The target is 7,8-dihydroneopterin aldolase from an Armatimonadota bacterium.

Target sequence: MNTSIDCLQRIEGVVPIHTDRIIIKGMQFYGHHGCTPSERKLGQQIIVDVAMSLDLSRAGESDSLRHTVNYVSVYELVRESVTENQYRLIESLAARIADSILRNFKAVNSVDVEVRKVNPPVGGIVDWVAVQMTRKREDSI

Starting binder sequence: GSERFEEIYREVREDFEDYAEPFIENVKKGRLSREQFEKQMNNFLSGFLQANGPLAKKVRELSEEERKELKDRLLELVKRKAEEQ

The two are predicted to dock like this:
């Protein structure tokens, strides 16, 4: 939360905060992203986390799928991005996932994406290497 | 048969050596133990053998015994390279 925004909204006595999230954590795939021949030809496990910020109050009141984001649809979008594409940088993969979510799910106000490479060719022992990325919806004006 | 096995081995070997090279260098420099190195190489190959990529699909066409032999030969190759001066 941006503290400057909280302060400005406090002036009017209204705090319209939309901090609800839908989270899909630990989506496991196999991909061929990377700059090295082994990453591109042999591949490695790729793990993706997504957290989407949106207002869930209407869905909570109505109990209607039409008032929320279908996380099965988000999972399929992520799976396609990881398994049917080949990027040199996992930063590019993370950006594509975030942008695709915002484009395809208009109710999402912001999305956090983490992409992890398991067993990266770094020459030492790590659990994984990851990038984390946030994308927020912006006005077209 | 045996000719197809050797062809698949050569194809996988090149890319696996590329993966292994930075680890081999660090074993030689004393920055990575042989136990850590061997575990990492084994973990990588286990993940690859279960993958859906084109090369992994070729490997799955081999018998279970041939896949084990492939993995064993690849592991011994990089262990030998890590011991070279």
């Amino acid at each position: 939360m941006n503290t400057s925004i909280d302060c400005l909204q406090r002036i009017e006595g209204v705090v319209p905060i939309h901090t609800d999230r839908i989270i899909i954590k630990g989506m496991q795939f196999y991909g061929h992203h990377g700059c090295t021949p082994s990453e591109r030809k042999l591949g490695q496990q790729i793990i993706v986390d997504v957290a989407m910020s949106l207002d869930l109050s209407r869905a909570g009141e109505s109990d209607s799928l039409r008032h929320t984001v279908n996380y099965v649809s988000v999972y399929e979008l992520v799976r396609e991005s990881v398994t049917e594409n080949q990027y040199r940088l996992i930063e590019s993969l993370a950006a594509r996932i975030a942008d695709s979510i915002l484009r395809n799910f208009k109710a999402v106000n912001s999305v956090d994406v983490e992409v992890r490479k398991v067993n990266p060719p770094v020459g030492g022992i790590v659990d994984w290497v990851a990038v984390q990325m946030t994308r927020k919806r912006e006005d077209s004006i | 048969g045996s000719e197809r096995f050797e062809e698949i081995y050569r194809e996988v070997r090149e890319d696996f050596e590329d993966y292994a090279e930075p680890f081999i260098e660090n074993v030689k420099k004393g920055r990575l133990s042989r136990e850590q190195f061997e575990k990492q190489m084994n973990n990588f190959l286990s993940g690859f053998l279960q993958a859906n990529g084109p090369l992994a699909k070729k490997v799955r066409e081999l018998s279970e015994e041939e896949r084990k032999e492939l993995k064993d030969r690849l592991l011994e190759l990089v262990k030998r390279k890590a011991e070279e001066q």

Every structure and every verdict on binding below was computed; none was measured.

### Mutant 1: F23S, N26L, F44Y

With F23S, N26L and F44Y in place, the binder plausibly bound the target far worse than the template, here the starting design. In the template, helix 1 set F23 against the target's P121, G123 and G124, and N26 hydrogen-bonded to the backbone of G123. F44, on helix 2, lay on L42 and N119. The mutant's placement could not be predicted with confidence. Swapping F23's broad ring for a small, polar serine may have contributed. The template was kept.

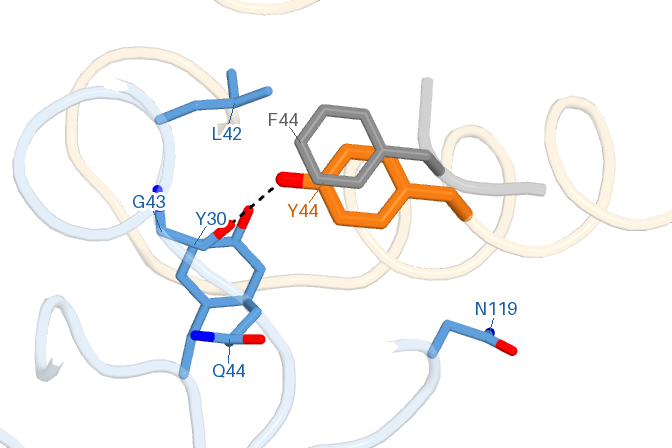
F44Y beside target residues Y30, L42, G43, Q44 and N119, with the old side chain in gray, the new one in orange and the target in blue. In every panel, a dashed line is a polar contact in that particular model; the text counts only contacts that most of the models share.

### Mutant 2: G53S

With G53S, predicted binding came out stronger than for the template. Position 53 is in the loop between helices 2 and 3, where both the old glycine and the new serine only grazed the target's H32, so the contacts do not account for the gain. Serine is less flexible than glycine, and a steadier loop is one possible reason. G53S was carried forward into the template.

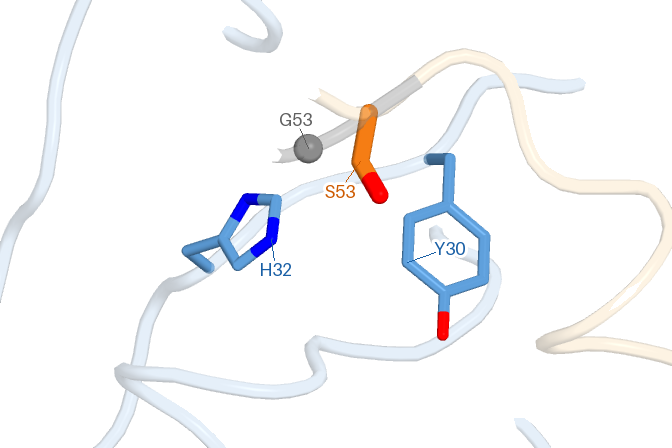
G53S beside target residues Y30 and H32.

### Mutant 3: D18Q, P22T, A51Y

The binder bearing D18Q, P22T and A51Y was predicted to underperform the template by a wide margin. On helix 1, D18 had touched the target's P37 and hydrogen-bonded to the backbone of S38, while P22 had rested on G123. A51, in the loop after helix 2, had sat against Y30. No reliable arrangement emerged for the replacements. Tyrosine is much bulkier than alanine, so crowding at position 51 may have played a part. The template stood.

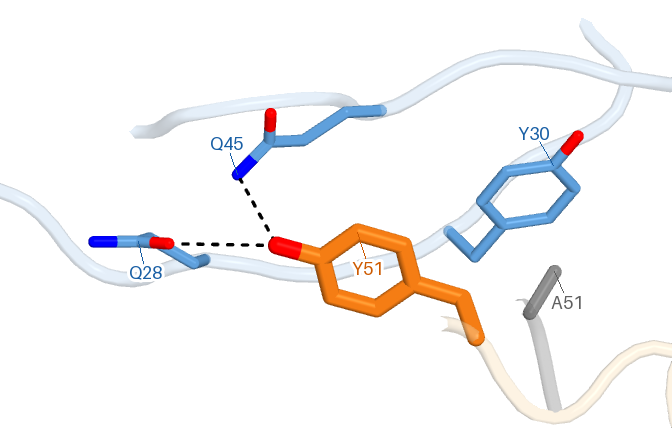
A51Y beside target residues Q28, Y30 and Q45.

### Mutant 4: D15I, F23Y, Q40K

Relative to the template, D15I, F23Y and Q40K together made the binder a far poorer one by prediction. Yet the modelled contacts were kept or extended. On helix 1, I15 still covered the target's K41 and L42 and reached S38, and Y23 held F23's neighbors while adding a hydrogen bond to the backbone of P120. On helix 2, K40 stayed on I125 and hydrogen-bonded to N119. Nothing in these contacts explains the loss, and the three replacements cannot be separated. None was kept.

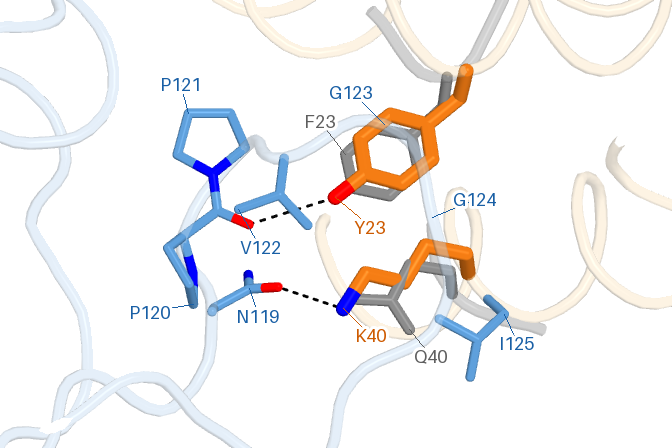
F23Y and Q40K beside target residues N119, P120, P121, V122, G123, G124 and I125.

### Mutant 5: D15E

D15E was expected to weaken the complex with the target considerably. On helix 1, D15 had lain against the target's K41 and L42. E15 kept both, added S38 through packing and a hydrogen bond, and formed a salt bridge with K41; the binder's D18 also gained a hydrogen bond to S38. The contacts improved while the prediction worsened, and they offer no explanation. As the only replacement, D15E carries this result alone. The template did not change.

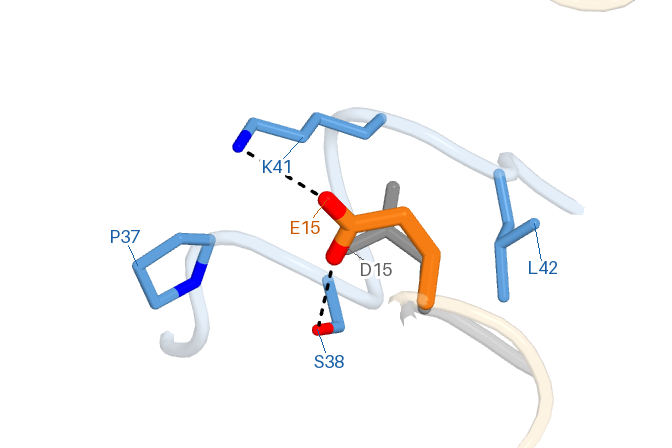
D15E beside target residues P37, S38, K41 and L42.

### Mutant 6: F16I, Y19W, N26M

The mutant with F16I, Y19W and N26M probably bound much less strongly. All three sites are on helix 1. I16 settled more firmly on the target's L42 than F16 had, and W19 kept Y19's contact with P121 while adding L42. M26 touched G123 but lost N26's hydrogen bond to its backbone. Elsewhere, D15 gained a salt bridge with K41, but D18 let go of P37 and S38, and P22 of G123. Methionine cannot replace asparagine's hydrogen bond, which may be part of the cost. The template remained.

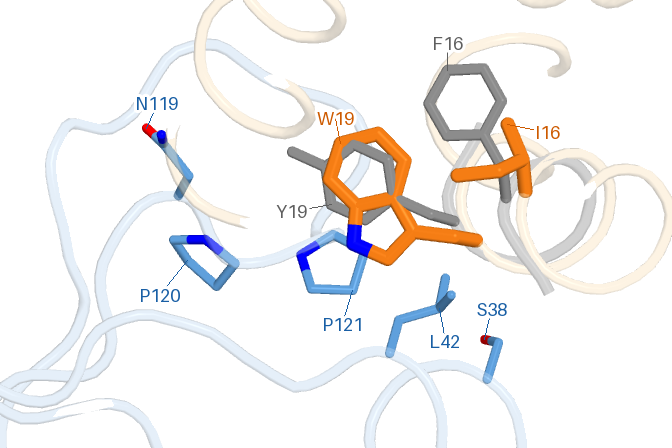
Y19W and F16I beside target residues S38, L42, N119, P120 and P121.

### Mutant 7: F23H, Q36Y, A51S

With F23H, Q36Y and A51S in place, the binder plausibly bound the target far worse. F23 had filled the space beside the target's P121, G123 and G124; Q36, on helix 2, had rested on I125; and A51 had met Y30. The model could not place the mutant with any certainty. Histidine is smaller and more polar than phenylalanine, perhaps a poorer match for that proline and glycine surface. All three were dropped.

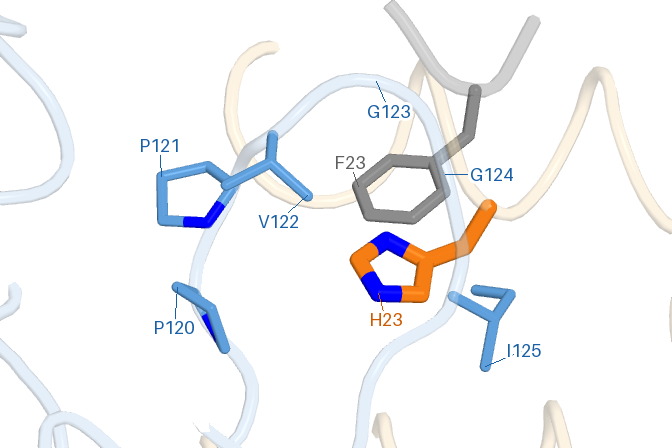
F23H beside target residues P120, P121, V122, G123, G124 and I125.

### Mutant 8: Y19F, F23Q, L32R

With Y19F, F23Q and L32R, predicted binding came out much weaker than for the template. Y19 and F23 had both lain on the target's P121, F23 also covering G123 and G124, and L32, in the loop after helix 1, had covered I125. The prediction gave no trustworthy position for the new side chains. Arginine would bring a charge to greasy I125, a plausible contributor. The template carried on.

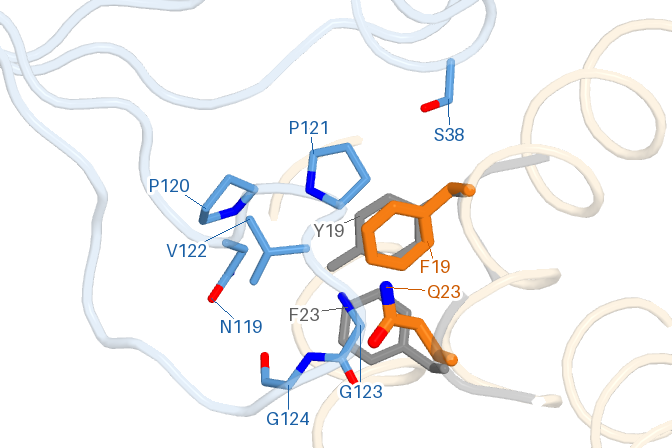
F23Q and Y19F, laid onto the earlier design's pose, beside target residues S38, N119, P120, P121, V122, G123 and G124.

### Mutant 9: D15Y, F23Y, A51S

The binder bearing D15Y, F23Y and A51S was predicted to outperform the template. Y15 kept the target's K41 and L42 and added P37. Y23 stayed on P121, G123 and G124 and hydrogen-bonded to the backbone of P120 and V122. S51 still met Y30. Around them, E11 formed a salt bridge with K41, D18 a hydrogen bond to S38, and S53 one to H32. Tyrosine's larger surface at position 15 may have helped, though the replacements were not separated. All three joined G53S in the template.

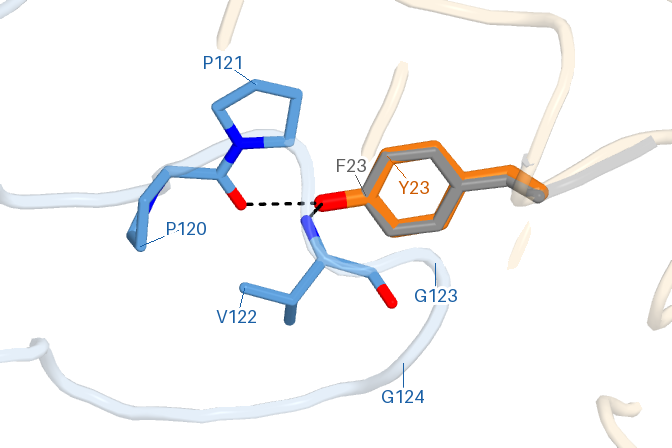
F23Y beside target residues P120, P121, V122, G123 and G124.

### Mutant 10: Y19V

Relative to the template, Y19V made for a far poorer predicted binder. Y19 had packed on the target's P121 and hydrogen-bonded to the backbone of N119. V19 turned up against S38 and L42 instead. Y15 traded P37 for S38, and D18 lost both P37 and its hydrogen bond to the backbone of S38. F44 moved onto P121, and F48's backbone hydrogen-bonded to Y30. Valine has neither the ring nor the hydroxyl, which probably explains the lost anchor. Y19 stayed.

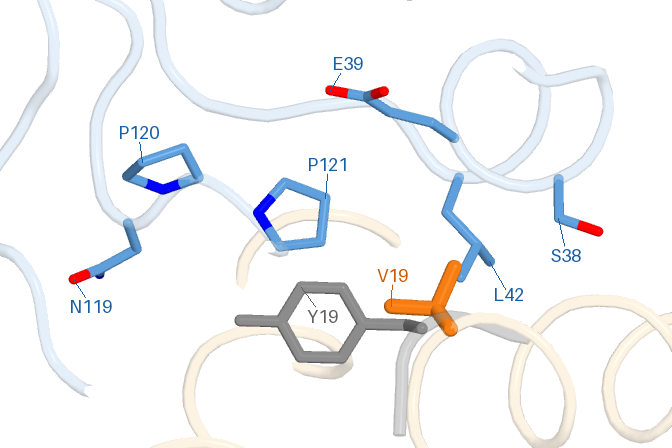
Y19V beside target residues S38, E39, L42, N119, P120 and P121.

### Mutant 11: Y23R

Y23R was expected to weaken the complex with the target severely. Y23 had covered the target's P121, G123 and G124 and hydrogen-bonded to the backbone of P120 and V122. For R23, the model returned no dependable pose. Arginine brings a positive charge and no aromatic ring, a likely mismatch here. Because nothing else changed, the loss belongs to this replacement. The template kept Y23.

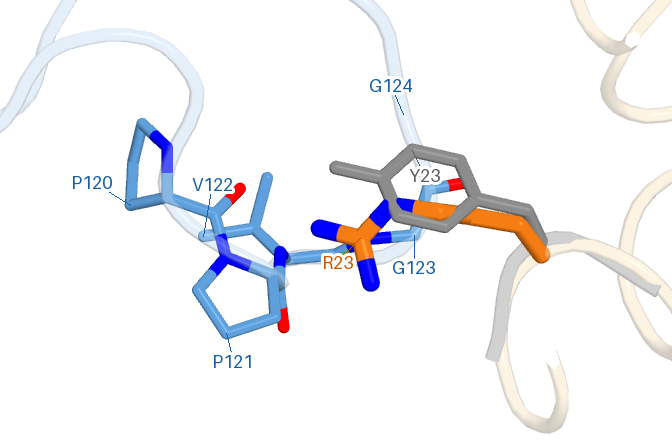
Y23R, laid onto the earlier design's pose, beside target residues P120, P121, V122, G123 and G124.

### Mutant 12: E11Q, F16S, F44V

The mutant with E11Q, F16S and F44V probably bound much less strongly. E11's salt bridge with the target's K41 vanished, and Q11 found no lasting partner. Position 16 only brushed L42 before and after. F44 had packed on L42, whereas V44 merely skimmed Y30 and N119. S53 lost Y30 and H32, while Y19 gained S38 and F48's backbone hydrogen-bonded to Y30. Glutamine has no charge to pair with K41, one possible part of the loss. Nothing was carried forward.

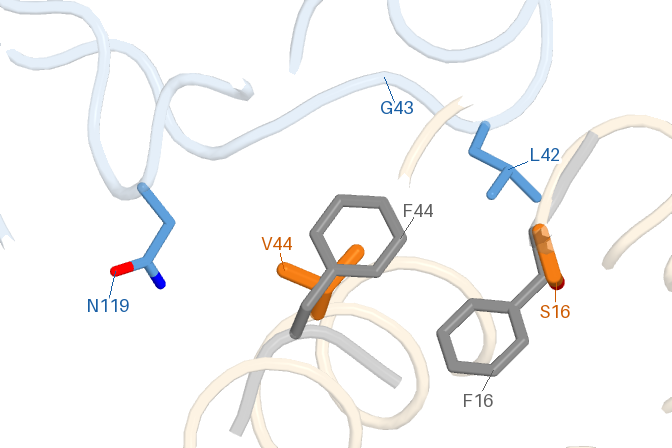
F44V and F16S beside target residues L42, G43 and N119.

### Mutant 13: V12I, F44Y, L55D

With V12I, F44Y and L55D in place, the binder plausibly bound the target better than the template. On helix 1, I12 reached the target's L42, where V12 had no steady contact. Y44 stayed on L42 and hydrogen-bonded to the backbone of G43. On helix 3, L55 had only grazed K41 and L42; D55 formed a salt bridge with K41. Q40 also gained a hydrogen bond to N119, and S53 one to the backbone of L42. An acid opposite a lysine is a sensible pairing, but credit cannot be divided. All three entered the template.

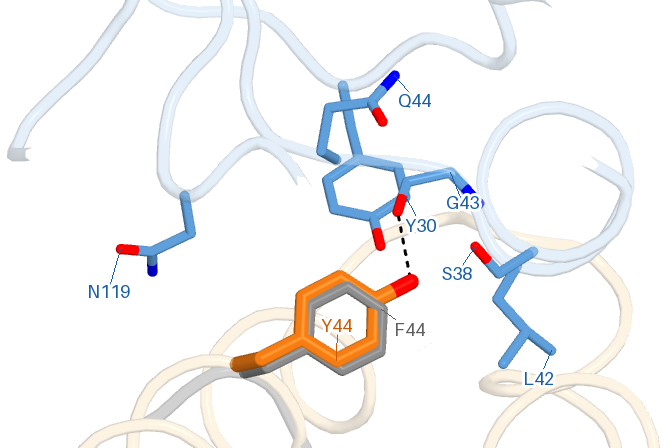
F44Y beside target residues Y30, S38, L42, G43, Q44 and N119.

### Mutant 14: Y23F, R34L, D55L

With Y23F, R34L and D55L, predicted binding came out about equal to the template's. F23 kept the target's P121, G123 and G124 but lost Y23's hydrogen bond to the backbone of P120. Position 34, on helix 2, had no steady contact either way. L55 packed on K41 in place of the salt bridge. Contacts from I12 to L42, Q40 to N119 and S53 to L42 also disappeared. Perhaps the ring at 23 matters more than its hydroxyl. The template was left as it was.

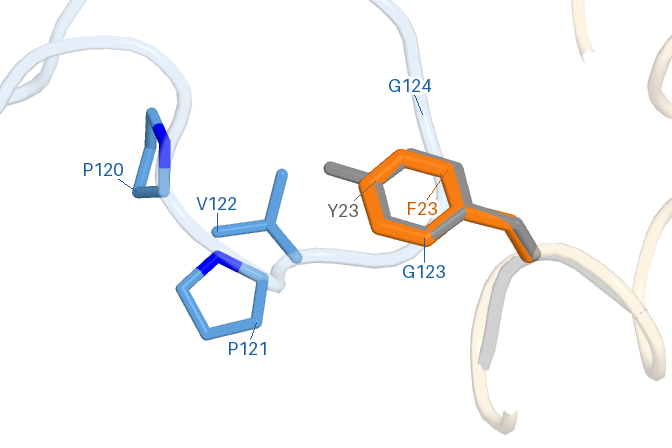
Y23F beside target residues P120, P121, V122, G123 and G124.

### Mutant 15: Y15R, D18E, L32Y

The binder bearing Y15R, D18E and L32Y was predicted to underperform the template badly. R15 kept the target's P37, K41 and L42 and added S38. Y32 stayed on I125 and hydrogen-bonded to the backbone of G123. Y23 also gained I125, and Y44 gained N119. E18, however, held only P37, losing D18's hydrogen bonds to S38 and its backbone. Glutamate's extra length may suit that spot poorly. The template persisted.

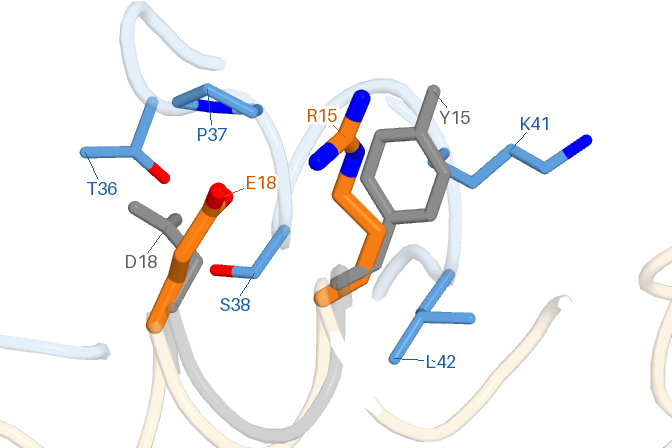
Y15R and D18E beside target residues T36, P37, S38, K41 and L42.

### Mutant 16: D18E, Y19D, L32M

Relative to the template, D18E, Y19D and L32M made for a far poorer predicted binder. D18 had bonded to the target's S38, Y19 had held P121 and the backbone of N119, and L32 had covered I125. The mutant's pose was too uncertain to read. Aspartate offers no ring to lay on P121, a plausible weakness. No replacement was adopted.

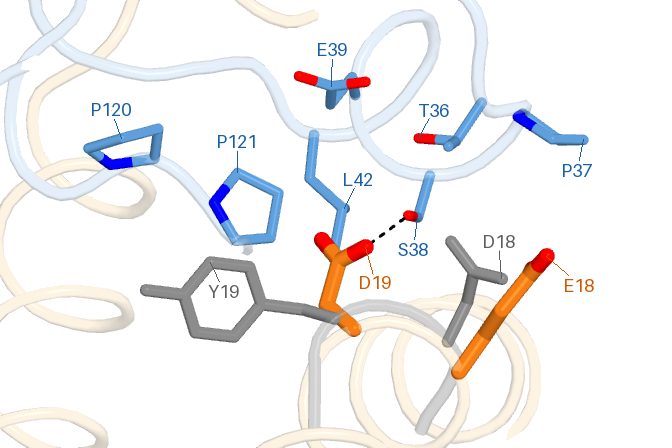
Y19D and D18E beside target residues T36, P37, S38, E39, L42, P120 and P121.

### The final template

The best design was therefore mutant 13, carrying V12I, D15Y, F23Y, F44Y, A51S, G53S and L55D. It was predicted to bind far better than the starting design.

Final binder sequence: GSERFEEIYREIREYFEDYAEPYIENVKKGRLSREQFEKQMNNYLSGFLQSNSPDAKKVRELSEEERKELKDRLLELVKRKAEEQ

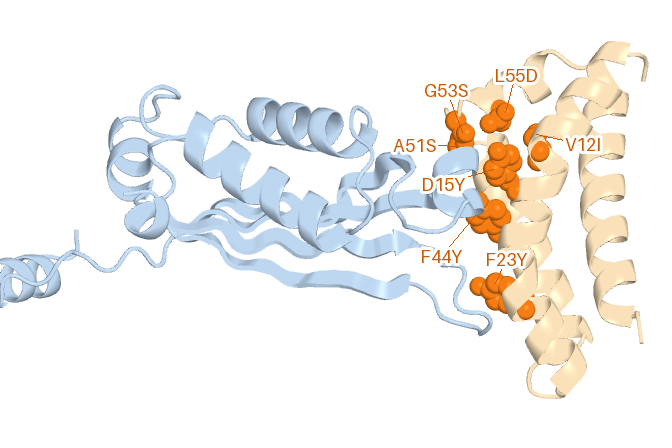
The whole final complex, target in pale blue and binder in pale orange, with the side chains that differ from the start as orange spheres.

### What this target wants from a binder

The predictions favored an aromatic residue at position 23, against the target's P121, G123 and G124. Tyrosine and phenylalanine both served; arginine alone was very costly, and serine, histidine and glutamine appeared only in losing combinations. Position 19 favored tyrosine, for P121 and the backbone of N119, and valine alone was a heavy loss.

Near S38 and K41, aspartate at 18 and tyrosine at 15 were favored. Glutamate did poorly at 15 when tested alone against aspartate, despite richer contacts, a warning against judging a design by contacts only. The case against changing D18, N26 or L32 is softer, since their replacements always came in company; keeping an acid, an amide and a greasy side chain there is the cautious choice.

On helix 2, a large aromatic at 44 suited L42, with tyrosine also reaching G43. In the following loop, small serines at 51 and 53 fitted beside Y30 and H32. Aspartate at 55 can pair with K41, but leucine there came out even in a combined test, so that salt bridge looks optional.